Target, a tail protein: MTVYTDLFNEAIDDLAATLATITGMRVVFDPEKINPPCVFIDAPSFDAFNYNIVTMNFSVKVVTLGPGNLDGLRNVLSMCAQVLAKNVAVKSGRPGYIPIGGQTFAAYDLSIDVQAQTG

Starting binder, a nanobody: DVQLVESGGGSVQAGGSLRLSCAASGKTDFIKVLGWFRQAPGKEREGVAAGFRRDGRTYYADSVKGRFTVSLDNAENTVYLQMNSLKPEDTALYYCAALVIEYDSDGERDSDDYWGQGTQVTVSS

Folding the sequences together gives this model.
Amino acid sequence: MTVYTDLFNEAIDDLAATLATITGMRVVFDPEKINPPCVFIDAPSFDAFNYNIVTMNFSVKVVTLGPGNLDGLRNVLSMCAQVLAKNVAVKSGRPGYIPIGGQTFAAYDLSIDVQAQTG
Amino acid sequence: DVQLVESGGGSVQAGGSLRLSCAASGKTDFIKVLGWFRQAPGKEREGVAAGFRRDGRTYYADSVKGRFTVSLDNAENTVYLQMNSLKPEDTALYYCAALVIEYDSDGERDSDDYWGQGTQVTVSS
């Protein structure tokens, strides 16, 4: 279990740093700066397990180049497989899309759990 | 506003070793990851190894595990790649990369990638 001084901000930065090791993958926190292919990390929800242990659930959107069609689906699923290969605790994934600048991009919304302890 | 300068590339016979260095300068305080990518002719760029500044964790591509070692000198803002047991398949242009995560005056998080120009590694059989 990872111990953080600044629990939420360090956990977000660690998740981002891990996902940034995926070839060709940009990590984005601001929806106005989404530029596929990328992963968009939104603010997590959390549950406190006890006095200093939390489970954070991140909504991570994997966004690929291309429309929300079968070719885009294949690409986004390949990107999801690369996320899974990073040994992050993906709990579920759901297909979706993200409208950007009048275009619609294929996406997957991944639910990722991070359990961490305050130091 | 991060500049990355690689060095240490060159030619070596199969089985040999090389050590790459990458020095970061500029706004280095917000660098979270320093690492190495490579691109062989006719192939896509791929991640090779990375070091995490906060806790010293490392990442390696499966193709280099056990042969390559990444290390960080946080005081000098420098990342190294020790490459042992080199194979002709390791021939590529090796790029240093930095992930920067900053918080602006409003507290909003922003990320940027910075890249070096690359250093050539050539492994002959």

The site combines a helical stretch of the target (N9 to T21), a strand (R26 to V28) and nearby residues such as Y4, T23, F29, K33 and K86. Numbering is sequential along each chain, with no antibody scheme. Every structure and binding effect here comes from computation, not experiment. Each mutant edits the incumbent, the best binder so far. The first incumbent is the starting nanobody, which has no reliably modelled position on the target.

## Mutant 1: D110E

Problem: What's the verdict on D110E, in the binder's CDR3?

Solution: Unfavourable, with weaker predicted binding. Glutamate keeps the negative charge and extends its reach. Neither version settles into a dependable pose, so there are no contacts to explain the decline.

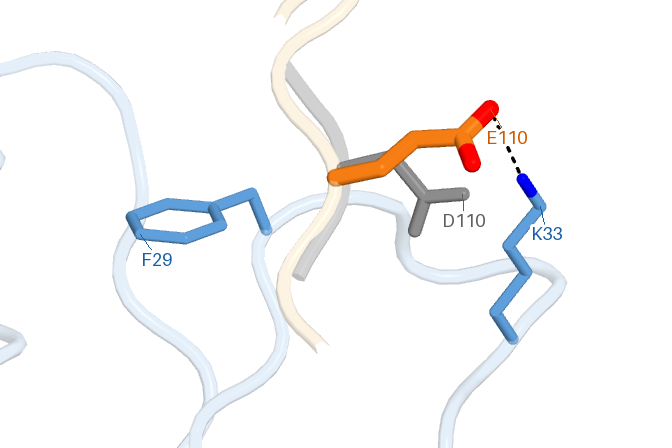
D110E near target F29 and K33, with the old side chain in gray, the new one in orange and target residues in blue. These views use one predicted model apiece and draw its polar contacts as dashes; the text goes by what most predictions agree on, which may be fewer bonds.

## Mutant 2: D110Y

Problem: Is D110Y deleterious to binding of the target?

Solution: Yes, it is predicted to be. The same CDR3 acid becomes a neutral aromatic residue, but the binder's placement stays uncertain and the cause cannot be traced. D110 stays.

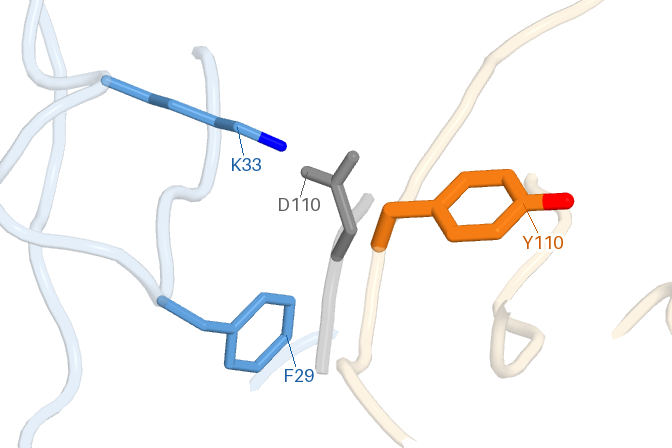
D110Y beside target F29 and K33.

## Mutant 3: L99F

Problem: How's binding affected by L99F, in CDR3?

Solution: Very positively, in the prediction. The previously unplaced binder now docks, with F99 against target A16, A17, A20 and V27. Those small alanines probably leave a shallow, nonpolar surface between helix and strand that a broad ring covers better than leucine. This mutant becomes the incumbent.

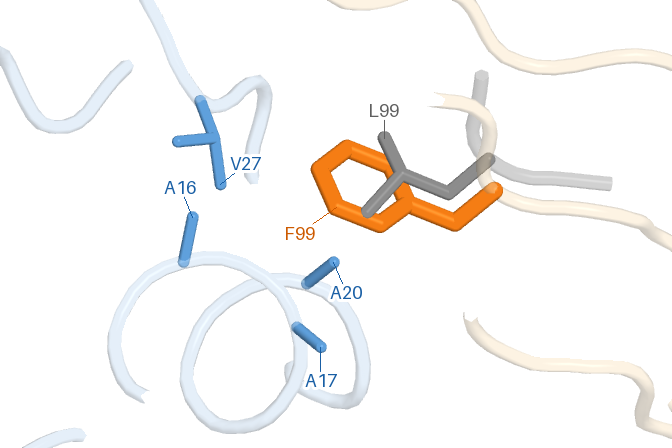
L99F with target A16, A17, A20 and V27.

## Mutant 4: R109Y

Problem: How would you summarise the binding consequence of R109Y, in CDR3?

Solution: Greatly reduced binding is predicted. Binder R109 hydrogen-bonds to target N9, forms a salt bridge with D13 and lies against I12 and F29. With tyrosine, no dependable pose remains. Arginine seems to suit this mixed patch by offering a long nonpolar stem and a positive tip, a combination tyrosine lacks.

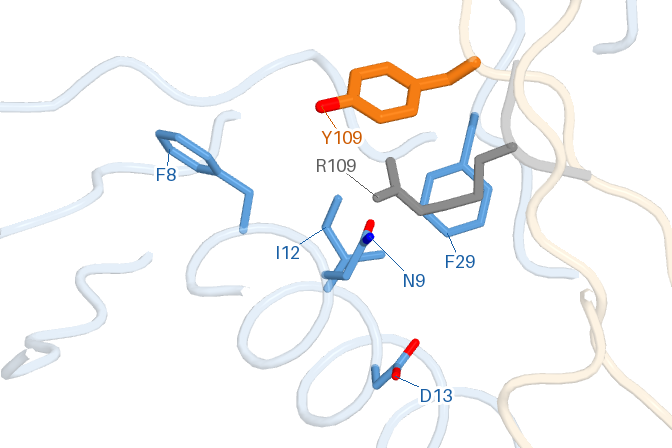
R109Y among target F8, N9, I12, D13 and F29.

## Mutant 5: F30S and F52I

Problem: What's the verdict on F30S in CDR1 together with F52I in CDR2?

Solution: Favourable: predicted binding improves. Position 30 has no lasting target contact either way. Binder F52 rests on target A17, T18 and T21, and the smaller isoleucine keeps A17 and T21. Elsewhere, binder Y59 gains packing on target T21 and binder D110 on target K33, while binder K32 loses its salt bridge to target D13.

The binder may be seating itself better, though neither edit can be credited alone. Both join L99F in the new incumbent.

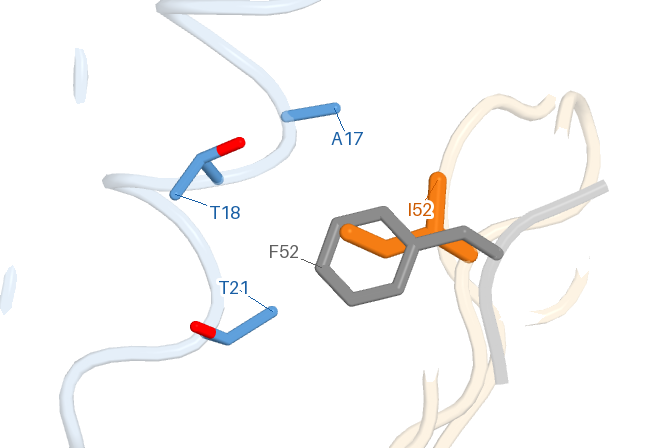
F52I against target A17, T18 and T21.

## Mutant 6: A50P and D110I

Problem: Is pairing A50P in CDR2 with D110I in CDR3 deleterious?

Solution: Yes, severely so in the model. Binder A50 sits against target T21, whereas proline only grazes T21 and T23. Isoleucine gives up D110's salt bridge to target K33 and merely brushes it and F29. Binder I52 and R54 also lose their packing, although binder R53 gains polar contacts with target D14 and T18. The lost charge pair or a proline-distorted backbone could be responsible.

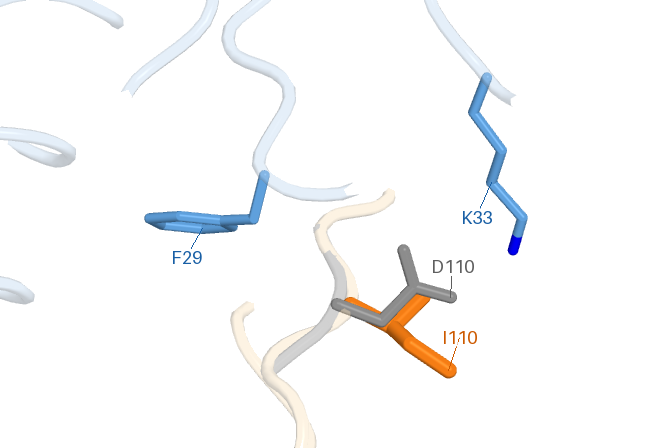
D110I near target F29 and K33.

## Mutant 7: V33M and I101V

Problem: How's binding affected by V33M in CDR1 plus I101V in CDR3?

Solution: Negatively, by prediction. Binder V33 touches target A17, but the longer methionine lands on A20 and T21. Valine at 101 keeps isoleucine's contacts with target D13 and F29. Binder I52 loses target T21, which suggests that methionine crowds it, though the edits are not tested apart. Binder K32 regains target D13 and binder Y59 reaches T18, without making up the difference.

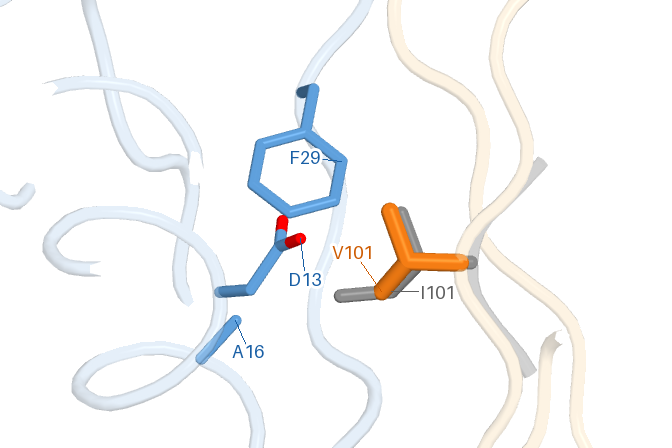
I101V with target D13, A16 and F29.

## Mutant 8: V33I and Y103H

Problem: In short, what follows for binding from V33I in CDR1 with Y103H in CDR3?

Solution: Sharply reduced binding is expected. Isoleucine adds target A20 to valine's A17 contact. Histidine keeps Y103's hydrogen bond to target D13 and adds packing on N9, and binder K32 pairs with D13 again.

However, binder I52 loses target A17, F99 loses target A16, and D110 no longer rests on target K33. Extra bulk at 33 may again displace its neighbours, but histidine could share the blame.

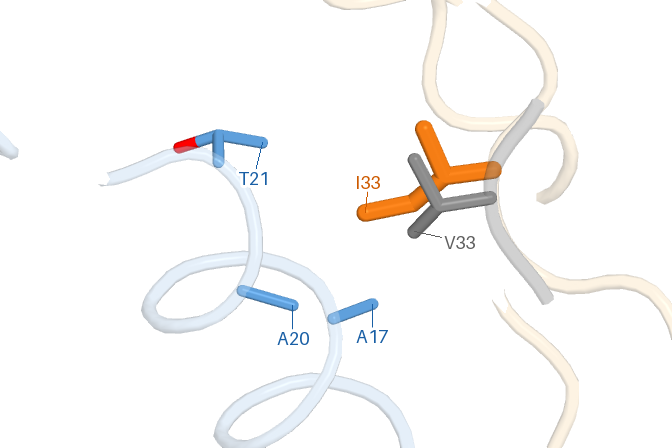
V33I beside target A17, A20 and T21.

## Mutant 9: R54A and F99M

Problem: What's the verdict on R54A in CDR2 combined with F99M in CDR3?

Solution: Very unfavourable, with much weaker predicted binding. Alanine loses both R54's salt bridge to target D14 and its packing on target Y4. Methionine at 99 still covers target A16, A17 and A20 but misses V27, and binder D110's packing on target K33 goes too. Each edit plausibly costs something, and the returning salt bridge from binder K32 to target D13 does not compensate.

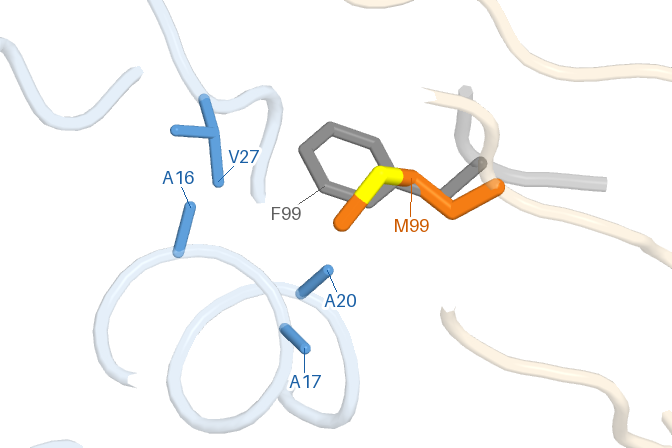
F99M with target A16, A17, A20 and V27.

## Mutant 10: E102Y

Problem: Is E102Y, in CDR3, deleterious to binding?

Solution: No, it is predicted to be about neutral. Neither side chain holds a steady contact with the target, which probably explains the tolerance. Binder Y103's hydrogen bond to target D13 and binder S111's packing on target F29 disappear at little apparent cost. The incumbent keeps E102.

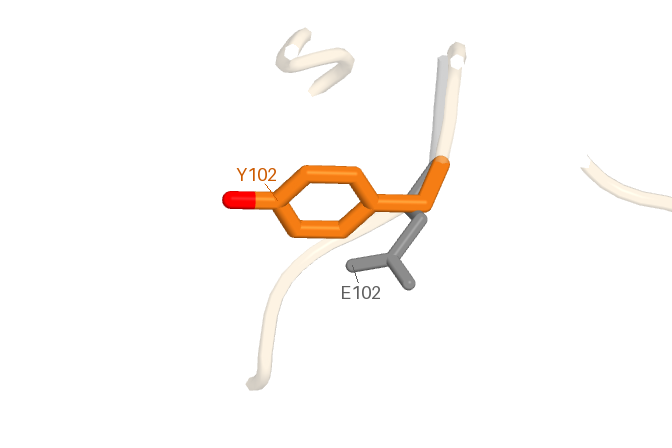
E102Y, with no target residue close enough to be drawn.

## Mutant 11: Y59K and Y103K

Problem: How's binding affected by Y59K in CDR2 alongside Y103K in CDR3?

Solution: Negatively, according to the model. Binder Y59 lies against target T21 and K86, while lysine retains only T21, perhaps repelled by K86's like charge. Lysine at 103 loses tyrosine's hydrogen bond to target D13 and finds no steady partner, although binder K32 bridges to that acid. Adding positive charge near an acidic residue does not guarantee a salt bridge.

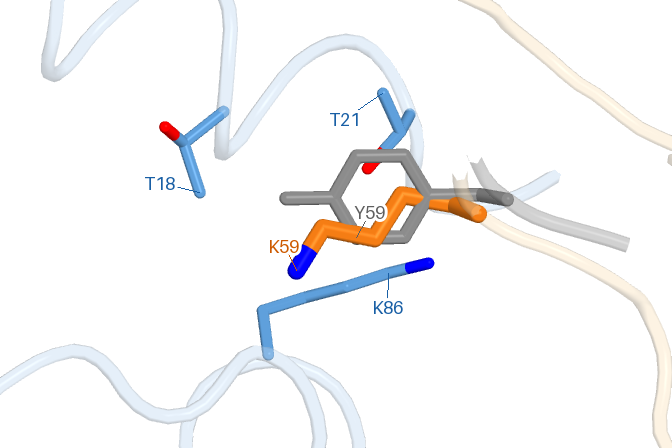
Y59K near target T18, T21 and K86.

## Mutant 12: I52N and R109F

Problem: What is the overall binding consequence of I52N in CDR2 with R109F in CDR3?

Solution: Predicted binding is greatly reduced, and the binder can no longer be placed with confidence. Polar asparagine replaces the isoleucine on target A17 and T21, and phenylalanine cannot supply R109's polar bonds to target N9 and D13. The result resembles R109Y, so the arginine's loss may be enough, leaving asparagine's effect unknown.

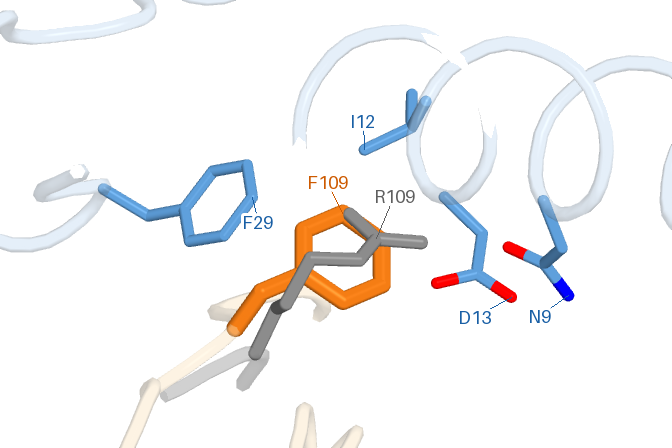
R109F among target N9, I12, D13 and F29.

## Mutant 13: R57G and R109Y

Problem: What's the verdict on R57G in CDR2 together with R109Y in CDR3?

Solution: Strongly unfavourable for predicted binding, again with no trustworthy pose. Glycine removes R57's salt bridge to target D14 and hydrogen bond to target T18, while tyrosine removes the charge facing target D13. R109Y alone unseats an earlier incumbent, so this says little about R57 itself.

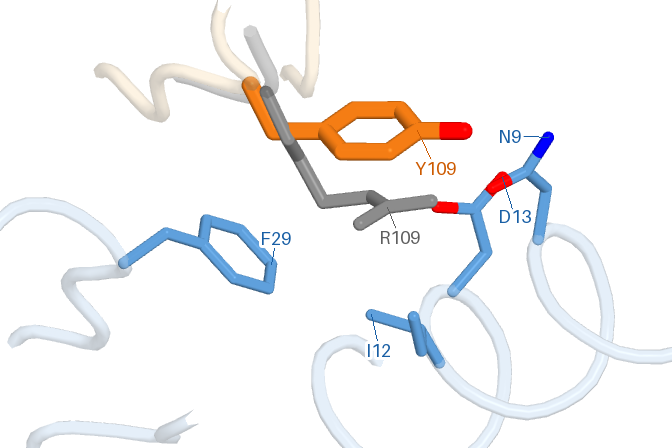
R109Y with target N9, I12, D13 and F29.

## Mutant 14: R109I and S111G

Problem: Are the CDR3 edits R109I and S111G deleterious together?

Solution: Yes, weaker binding is predicted. Of R109's target partners, isoleucine keeps only F29. Glycine loses S111's hydrogen bond to the backbone of target V27 and scarcely reaches F29. Binder I101 and D110 also lose packing on target F29 and K33, respectively. Binder K32 and Y103 pick up target D13 and N9, but seem to be poor substitutes for the arginine and serine.

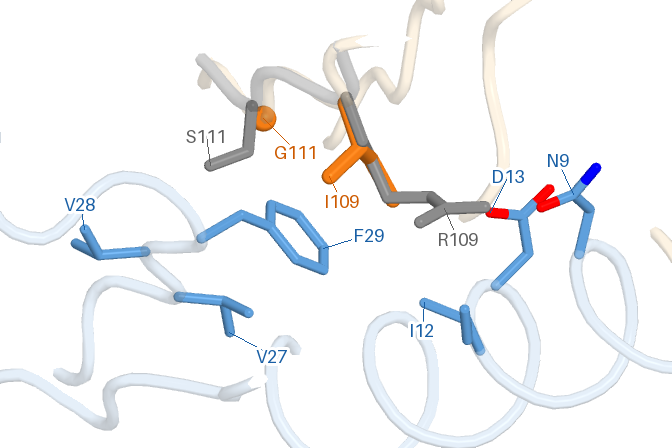
R109I and S111G with target N9, I12, D13, V27, V28 and F29.

## Mutant 15: F99L and S111V

Problem: How's binding affected by F99L and S111V, both in CDR3?

Solution: Negatively, as computed. Leucine touches only target A20 out of the patch F99 covers. Valine keeps S111's packing on target F29 but has no hydroxyl, and the bond to the V27 backbone goes. Binder I52, I101 and D110 lose packing too, though R109 gains a bond to the backbone of target N9. The result fits the earlier preference for a ring at 99, but valine may contribute.

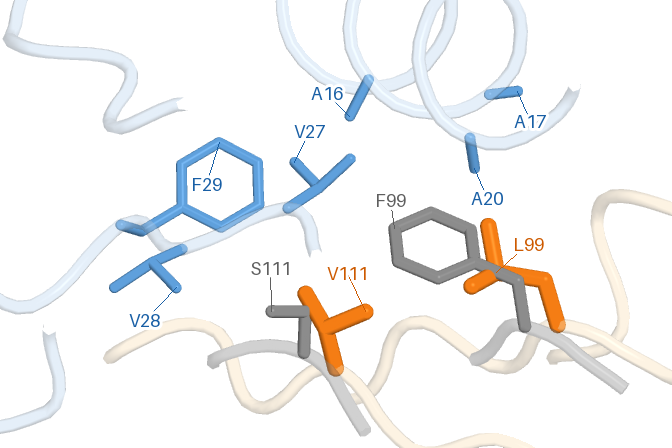
F99L and S111V with target A16, A17, A20, V27 and F29.

## Mutant 16: F99Y and S111T

Problem: How would you sum up binding with F99Y and S111T in CDR3?

Solution: Essentially unaltered, in the prediction. Tyrosine covers the same patch as F99 and adds a hydrogen bond to the backbone of target V27. Threonine preserves S111's bond to that backbone and its packing on target F29. Binder R109 gains a bond to the backbone of target N9, while binder D110 loses packing on target K33. Keeping the ring and the hydroxyl appears sufficient, and the extra bonds bring no net gain. The incumbent stays.

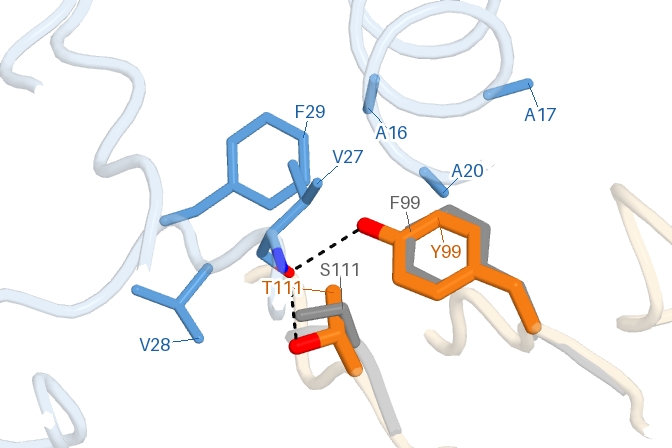
F99Y and S111T with target A16, A17, A20, V27 and F29.

## Mutant 17: I52R and R109L

Problem: What's the verdict on I52R in CDR2 plus R109L in CDR3?

Solution: Very unfavourable, with far weaker predicted binding. Arginine at 52 keeps target A17 and trades T21 for hydrogen bonds to T18 and the D14 backbone. Binder R57 loses its own bond to T18, and binder Y59 shifts onto that threonine from target K86. Leucine at 109 keeps only target F29, losing N9, I12 and D13. The new arginine may simply compete with R57, while the old one's role goes unfilled.

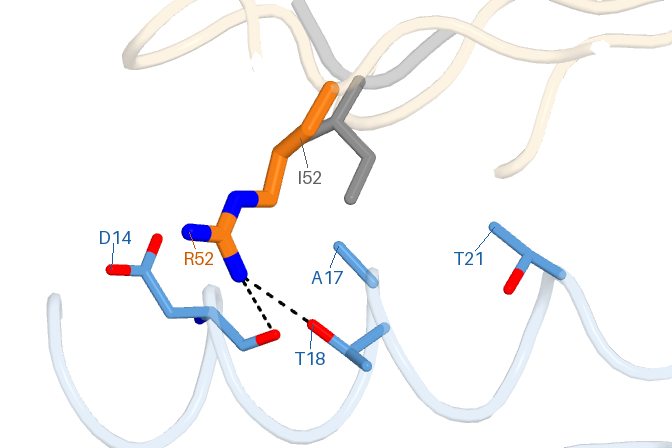
I52R against target D14, A17, T18 and T21.

## What this target wants

The best design is mutant 5, carrying F30S, F52I and L99F. It is predicted to bind far better than the start, with a moderately confident interface.

Final binder: DVQLVESGGGSVQAGGSLRLSCAASGKTDSIKVLGWFRQAPGKEREGVAAGIRRDGRTYYADSVKGRFTVSLDNAENTVYLQMNSLKPEDTALYYCAAFVIEYDSDGERDSDDYWGQGTQVTVSS

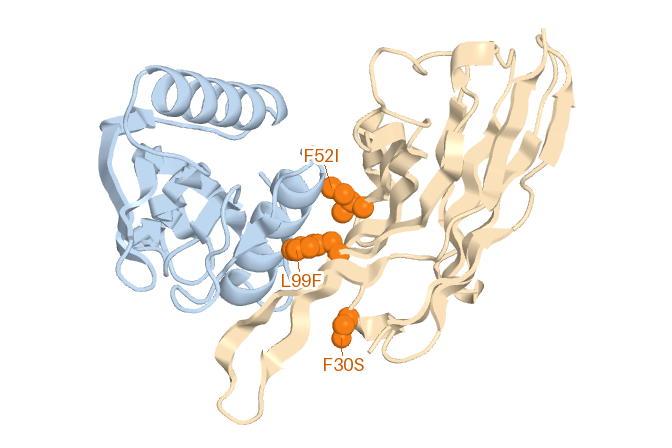
The final complex, with the target in pale blue, the binder in pale orange and side chains that differ from the start as orange spheres.

The predictions most clearly favour an aromatic ring at binder position 99, over target A16, A17, A20 and V27, and arginine at 109, spanning target N9, I12, D13 and F29. Tyrosine appears acceptable at 99, but every mutant that replaces R109 fares worse.

Mostly on the evidence of paired edits, they also favour compact nonpolar residues at binder 33, 50 and 52 against target A17 and T21, and a small hydroxyl side chain at 111 for the backbone of target V27. Binder R54 and R57 complement target D14, binder D110 complements target K33, and binder Y59 and I101 add packing on target T21 and F29, respectively. Binder 30 and 102 make no steady contact.

The modelled results argue against losing the ring at 99, the hydroxyl at 111 or these charge pairs, and against adding bulk at 33. Extra contacts are no assurance of better predicted binding, since several of the weaker mutants gain them too.